The binder covers a patch of strands and loops on a TfoX-like protein from Microbacterium, where methionines, a phenylalanine and a tryptophan form a hydrophobic surface bordered by lysines and arginines. The binder itself is a helical miniprotein of 75 residues. All structures and outcomes here are computed, and none has been checked by experiment.

Target sequence: MPLSEAQGELTDRVRALLADEPDLEEKAMFGSRAFLLDEKIVVAVFRDASLLVRVHVEEAASLVLEPGASPAVMGPQRREMGPGWLLVDHDHLDDDTRLLFWLDAARDFRRGQG

Starting binder: DNEEELDRLFDRFFELVDEFAKETGESFDEILEFVFERYVKHFDDDDDFFSPDDMKKFIRILEEKLEKMRRKRKQ

The two are predicted to dock like this:
């Protein structure tokens, strides 16, 4: 599957799984489709169909060990975006159970924001 | 080409991030949160894939905030 199609398909899956959230917004952002709850980014689907996930900083050290997870980086210099920003490879998101795991982590982040 | 221009714009953006961090004491992740919040409030979700124009918007957000902070300190 071409990467542009994979991005669109993952985006559709995320949209469907978050559809019940009352303040869900979508925005195009740095080559991604970002999903926001209460105006804060919780996940984004990148061009290569990897998933950017906002998580609680205190959970990041364990979550980064999950299959396909790594610290998110930005730009050609690969600057780390911070401990609460994780990237999940597309190859570990084929299963909706795994996708929901990450979406639940992102929703937990948003709920913990107060 | 777009890749070369994006590289230059990323260099400029990180330069501004470093300047912003020095003046505010904020970390990169805090600065990114600010930039993302301003970006999503001001731009449409129908944009194409990430381009030099998107990075220019990030740069503008930081430049404008820095200018406001420096002007406010001089008053």
């Amino acid at each position: 599957m071409p990467l542009s199609e994979a991005q669109g398909e993952l985006t559709d899956r995320v949209r469907a799984l978050l559809a019940d959230e009352p303040d869900l917004e979508e925005k195009a952002m740095f080559g991604s489709r970002a999903f926001l709850l209460d105006e804060k980014i919780v996940v984004a689907v990148f061009r290569d169909a990897s998933l950017l996930v906002r998580v609680h900083v205190e959970e990041a050290a364990s979550l980064v060990l999950e299959p396909g997870a790594s610290p998110a980086v930005m730009g050609p210099q690969r600057r780390e975006m911070g401990p609460g920003w994780l990237l999940v490879d597309h190859d570990h998101l084929d299963d909706d159970t795994r996708l929901l795991f990450w979406l639940d982590a992102a929703r937990d982040f948003r709920r913990g924001q107060g | 080409d777009n890749e070369e221009e994006l590289d230059r714009l990323f260099d400029r953006f990180f330069e501004l991030v470093d300047e912003f961090a020095k003046e505010t004491g904020e970390s990169f992740d805090e600065i990114l949160e600010f930039v993302f919040e301003r970006y999503v409030k001001h731009f449409d979700d129908d944009d194409d894939f990430f381009s030099p124009d998107d990075m220019k918007k990030f740069i503008r957000i930081l430049e404008e905030k820095l200018e406001k902070m420096r002007r406010k300190r001089k008053q």

At the start, the binder's first helix lies along the target loop from Met74 to Arg79. Its second helix crosses target Met81, Trp85 and Met29, and the following loop and third helix meet target Phe30. Mutations always refer to the binder, and each candidate is built on and compared with the working design, the best so far.

## Candidate 1

D11N/E33P/V40L/F49M is predicted to be neutral and is not kept. Binder Asn11 loses the hydrogen bond to target Gln77, Pro33 trades salt bridges with target Lys40 and Arg54 for nonpolar contact with Arg54 and Trp85, and Met49 leaves target Arg47. Leu40 moves from target Lys27 and Leu36 to Met29. The binder shifts and makes new contacts with target Phe30, which may offset the losses.

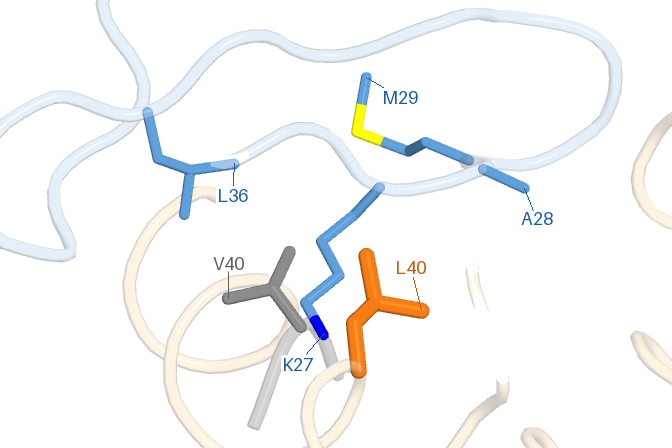
V40L near target Lys27, Met29 and Leu36, with the old side chain in gray, the new one in orange and target residues in blue. Only one of the repeated predictions is pictured each time, with dashes for its possible hydrogen bonds; the text follows the consensus of the predictions, so the two can differ.

## Candidate 2

With E37G/D47N, predicted affinity decreases sharply. Glycine removes binder Glu37's salt bridge to target Lys40 and may loosen the second helix, while Asp47 only grazed target Ala28. The variant cannot be placed reliably, so the cause stays uncertain.

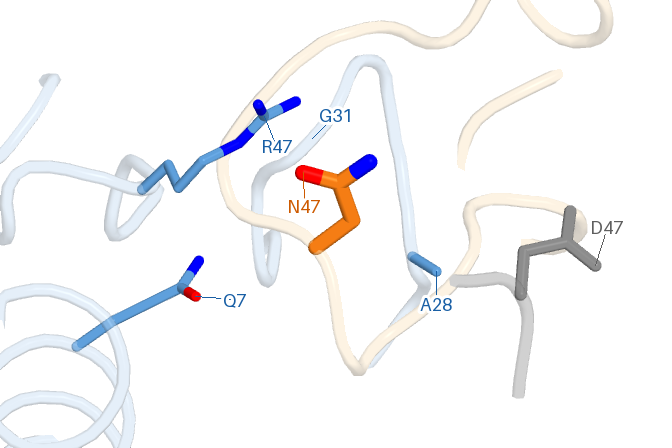
D47N overlaid on the earlier pose, near target Ala28, Gly31 and Arg47.

## Candidate 3

F10M/D45H ranks worse. In the working design, binder Phe10 covers target Met74, Gly75 and Pro76, and Asp45 rests against target Lys27. Losing a flat ring or a negative charge beside lysine could each matter, but no trustworthy pose emerges to separate them.

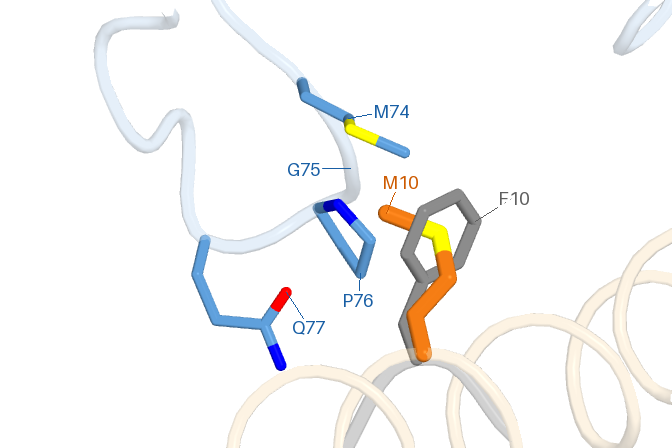
F10M overlaid on the earlier pose, beside target Met74, Gly75 and Pro76.

## Candidate 4

Y39F/E67K is predicted to be strongly deleterious. Binder Tyr39, which leans on target Met29, loses only its hydroxyl, and the charge reversal in the third helix falls at a position with no stable target contact. The new pose is uncertain, and the old contacts do not explain so large a drop.

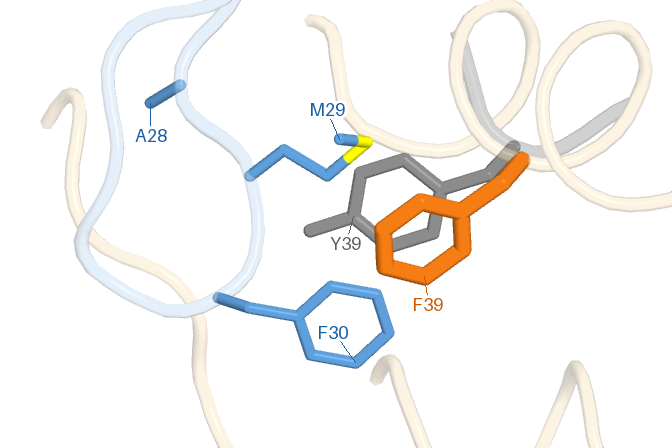
Y39F beside target Ala28, Met29 and Phe30.

## Candidate 5

Predicted affinity increases with D7I/E37N, which becomes the working design. Binder Ile7 offers target Pro76 a hydrophobic partner in place of an acid and adds a backbone-mediated hydrogen bond to Gln77. Asn37 gives up the salt bridge to target Lys40 but stays against it, and its amide bonds to the backbone of Ile41. Binder Asp29 also gains hydrogen bonds with target Met81 and Trp85, so the benefit may be spread over both helices.

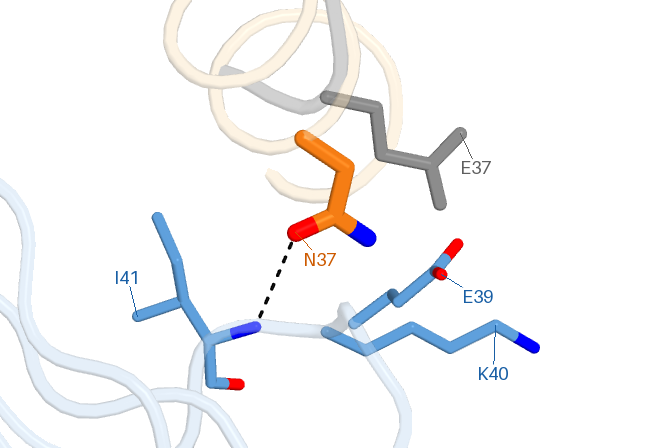
E37N with target Glu39, Lys40 and Ile41.

## Candidate 6

D29A/L32F is predicted to be deleterious. Binder Asp29 had a salt bridge to target Arg54 and hydrogen bonds with Met81 and Trp85, whereas Ala29 merely rests on Trp85. Phe32 meets the same target Met74 and Met81 as leucine did, but the binder shifts. Lost polar anchoring, extra bulk or both could be responsible.

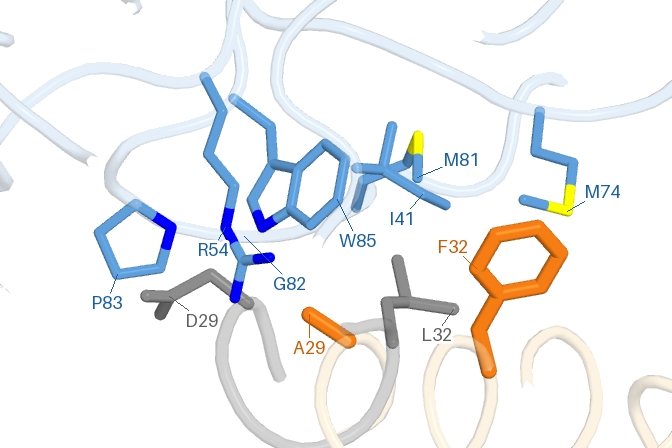
D29A/L32F among target Arg54, Met74, Met81 and Trp85.

## Candidate 7

F50I/F58L ranks better and is carried forward. Binder Ile50 in the loop and Leu58 in the third helix both keep contact with target Phe30. Leu58 no longer reaches target Met74, which binder Phe36 now touches. Smaller aliphatic side chains may fit around Phe30 more easily than rings, though the contacts show no obvious net gain.

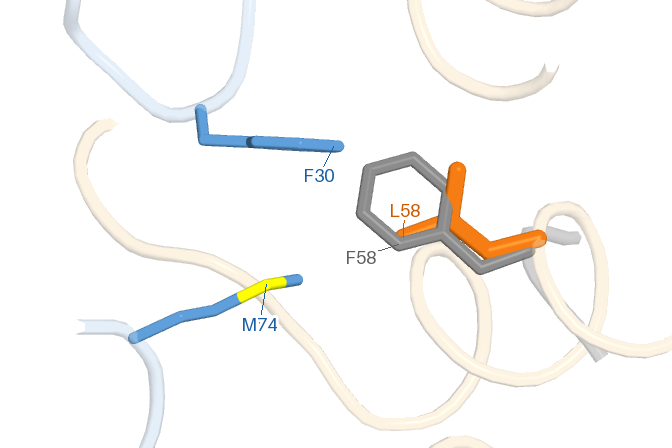
F58L with target Phe30 and Met74.

## Candidate 8

For F14N/V40I, predicted affinity decreases. Binder Phe14 spanned target Met74, Gln77 and Arg79, but Asn14 keeps only Arg79, with a backbone-mediated hydrogen bond. Ile40 retains valine's partners and adds target Leu36 and a bond to Lys27. Since position 40 loses nothing, removing the ring from Met74 looks the likelier cost.

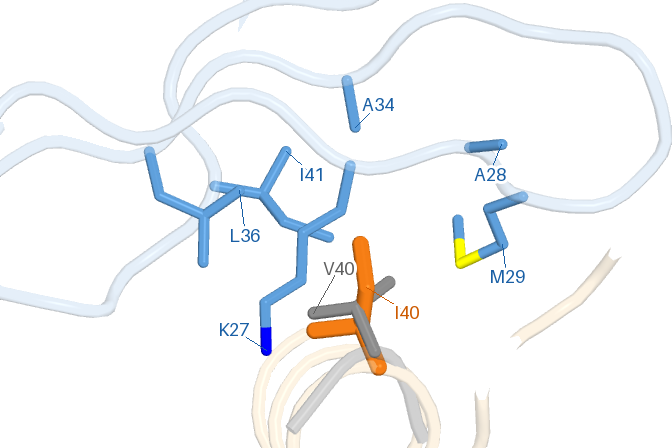
V40I among target Lys27, Met29, Leu36 and Ile41.

## Candidate 9

F43A/F49E leaves the ranking about unchanged and is set aside. In the binder loop, position 43 has no consistent target contact before or after. Phe49 only brushed target Phe30, and Glu49 brushes Phe30 and Arg47. Neither ring appears to contribute much here.

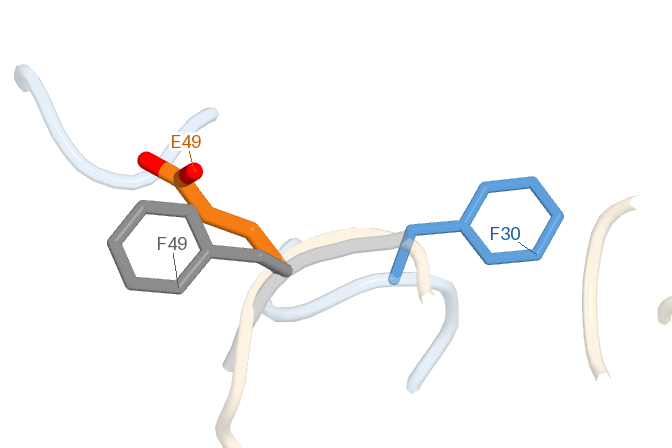
F49E near target Phe30.

## Candidate 10

D18N/D48L ranks far worse. It removes the salt bridges from binder Asp18 to target Arg79 and from binder Asp48 to target Arg47, on opposite sides of the site. Stripping acids from a basic rim is a plausible cause, but without a dependable pose neither mutation can be singled out.

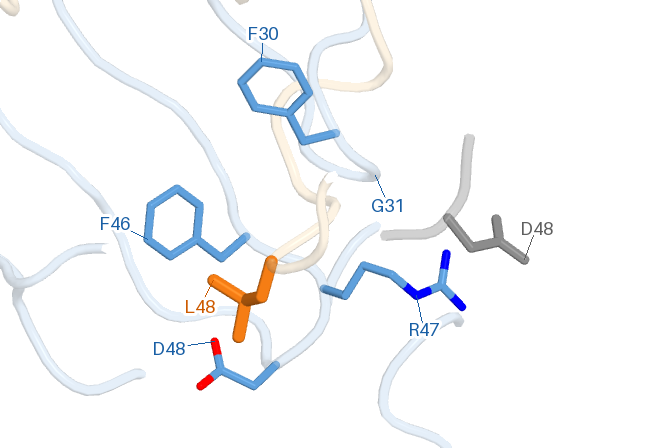
D48L overlaid on the earlier pose, near target Phe30, Gly31 and Arg47.

## Candidate 11

F28Q/D29S is predicted to be beneficial and becomes the working design. Binder Phe28 simply lay against target Arg79, Glu80 and Met81. Gln28 still touches Met81, and it hydrogen bonds to Arg79 and to the backbone of Glu80 and Met81. Ser29 loses the salt bridge to target Arg54 but keeps a backbone-mediated bond with Trp85. An amide probably suits this loop because it can satisfy exposed polar groups that a ring only covers.

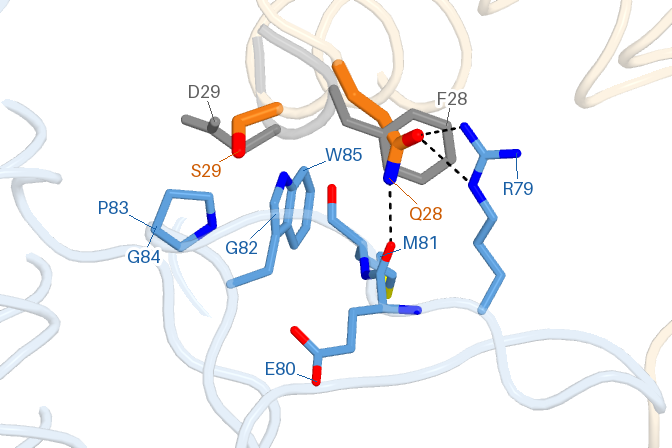
F28Q/D29S along the target stretch from Arg79 to Trp85.

## Candidate 12

F14L/V40A/D45E/F49V ranks worse. Binder Leu14 loses target Met74, Ala40 keeps Met29 but loses Lys27 and Ile41, and Glu45 abandons aspartate's contacts with Met29 and Phe30, including a hydrogen bond. Val49 gains contact with target Arg47. Blame cannot be assigned, although replacing Phe14 again coincides with a lost Met74 contact and a drop.

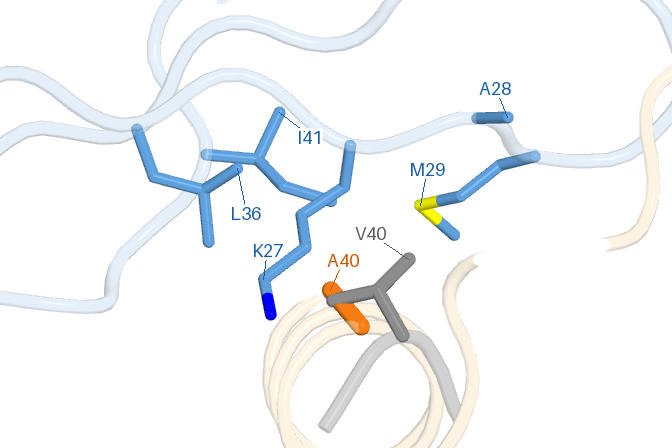
V40A near target Lys27, Met29 and Ile41.

## Candidate 13

Predicted affinity decreases steeply with Q28W/L32M/F36T/V40R, and the binder's placement becomes unreliable. These mutations rework the second helix's binding face. Trp28 removes the amide that bonded to target Arg79, Met32 replaces the leucine on Met81 and Trp85, Thr36 puts a small polar group over the hydrophobic center, and Arg40 brings positive charge toward target Lys27. Any of these could contribute.

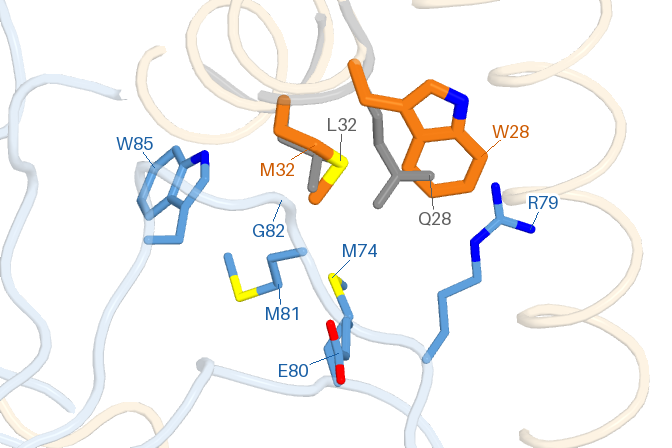
Q28W/L32M overlaid on the earlier pose, near target Arg79, Met81 and Trp85.

## Candidate 14

E33G/F36L/F49E ranks better and is adopted. Binder Gly33 gives up the salt bridge to target Arg54. Leu36 only skims target Met29, Phe30, Met81 and Trp85, where phenylalanine sat firmly, and Glu49 remains peripheral. Binder Ser29 gains a backbone-mediated bond with Arg54, and Asp45 meets target Ala28. The contacts explain the gain poorly, but less bulk may let the helix settle better. F49E was already part of a neutral pair, which points tentatively to the helix mutations.

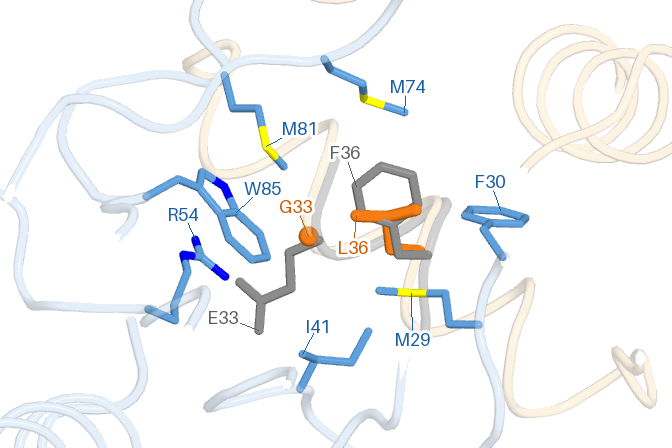
E33G/F36L facing target Met29, Arg54, Met81 and Trp85.

## Candidate 15

V40A/D44P/D46S/D48E is predicted to be beneficial and is carried forward. Binder Ala40 loses target Leu36 and Ile41, keeps Met29 and adds a backbone-mediated bond to Lys27. Positions 44 and 46 had no stable contacts, but Pro44 now grazes target Lys27 and Ala28, and Ser46 pairs backbone to backbone with Ala28 and Met29. Glu48 exchanges a salt bridge to target Arg47 for backbone pairing with Gly31.

The loop seems to dock along the edge of the target strand, perhaps stiffened by proline. V40A also appeared in candidate 12, which ranked worse, so its value may depend on its neighbors.

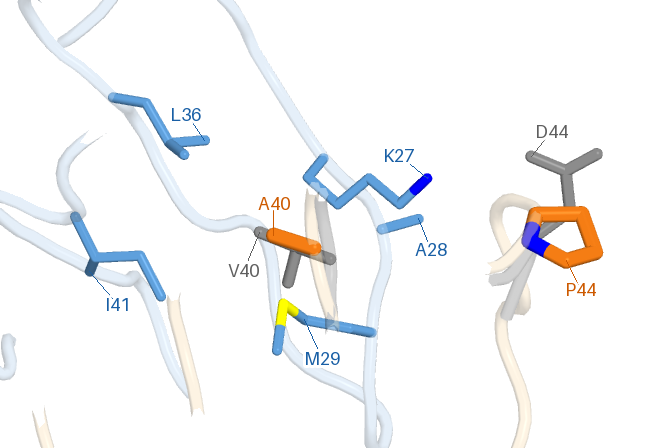
V40A/D44P beside target Lys27, Ala28 and Met29.

## Candidate 16

D11H/G33Q/D45M is predicted to be deleterious. Binder Gln33 adds hydrogen bonds to target Arg54 and the Ile41 backbone, and touches Trp85 and Phe109. However, His11 loses a faint contact with target Gln77, and Met45 cannot keep the salt bridge to Lys27. Binder Phe43 and Ser46 also lose bonds to target Lys27 and Met29, suggesting that a loosened loop outweighs the added contacts.

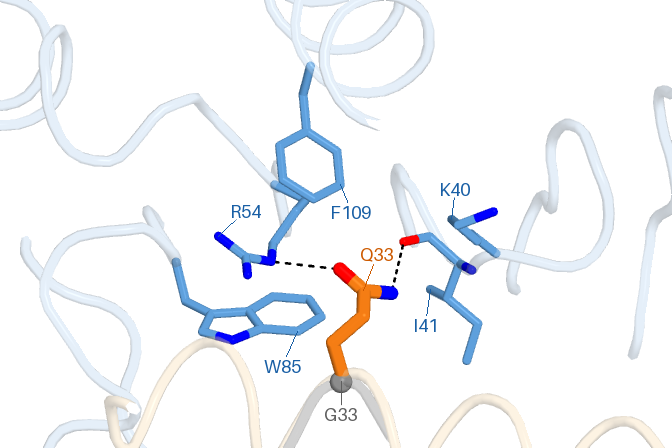
G33Q among target Ile41, Arg54, Trp85 and Phe109.

## Candidate 17

With L36K/L58Y, predicted affinity decreases greatly. Binder Leu36 sat against target Trp85, and Leu58 against Phe30. Lysine would carry a charge into the hydrophobic center, while tyrosine adds bulk and a hydroxyl. Both are plausible penalties, though the pose is too uncertain to confirm either.

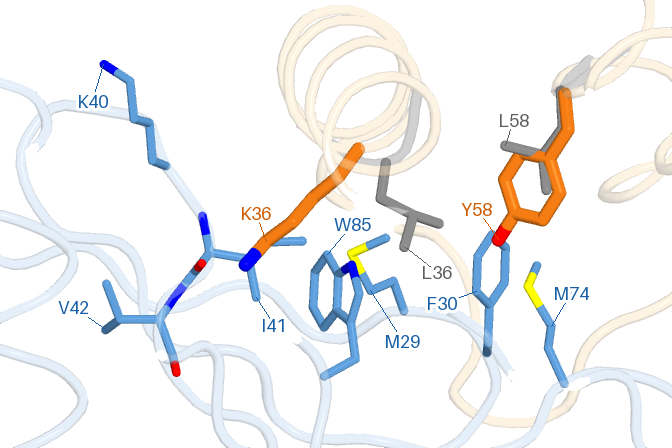
L36K/L58Y overlaid on the earlier pose, near target Met29, Phe30 and Trp85.

## Candidate 18

F10V/E30D/D45E/E49K is predicted to be neutral, so the working design stands. Binder Val10 leaves target Met74, Gly75 and Pro76 for Gln77, while binder Leu6 picks up Pro76. Asp30 turns a faint contact with target Arg54 into a salt bridge. Glu45 moves its salt bridge from target Lys27 to Arg33 and bonds to the Ala28 backbone. Lys49 forfeits the bridge to target Arg47, and binder Asp18 and Gln28 lose their bonds to Arg79. Gains and losses apparently cancel.

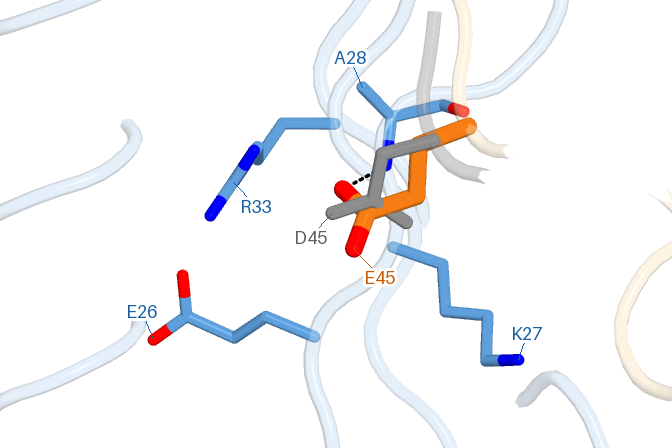
D45E near target Lys27, Ala28 and Arg33.

## What the predictions favor

The best design is candidate 15, which also carries the mutations of candidates 5, 7, 11 and 14. It ranks far better than the start, and its modelled interface is confident.

Final binder: DNEEELIRLFDRFFELVDEFAKETGESQSEILGFVLNRYAKHFPDSDEEISPDDMKKLIRILEEKLEKMRRKRKQ

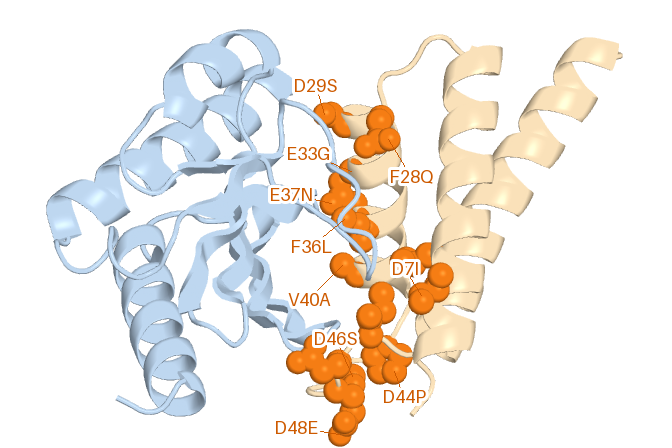
The final complex, with the target in pale blue, the binder in pale orange and side chains that differ from the start as orange spheres.

The predictions favor hydrophobic cover on the target's Met74 to Pro76 loop, supplied by binder Ile7, Phe10 and Phe14. Both replacements of Phe14 came with a drop, while position 10 tolerated valine in one combination. Over the hydrophobic center, mid-sized aliphatic side chains do well: binder Leu32 on target Met81, Leu36 on Trp85, and Ile50 and Leu58 on Phe30. Binder Tyr39 stays against target Met29 and Phe30.

Around that center, hydrogen bonds to the target's backbone recur among the gains. The predictions favor amides at binder positions 28 and 37, small residues at 29, 33 and 40, and a loop whose Ser46 and Glu48 pair with the target's Ala28 to Gly31 stretch. Binder Asp18, Asp45 and Glu49 face target Arg79, Lys27 and Arg47, although individual salt bridges can be traded away and position 49 is permissive.

Best avoided are polar or charged side chains at binder position 36, rings at 32 and 58, glycine at 37, arginine at 40, and removing several acids from the basic rim without new bonds to replace them. Every candidate changed more than one residue, so these preferences are inferences from combinations.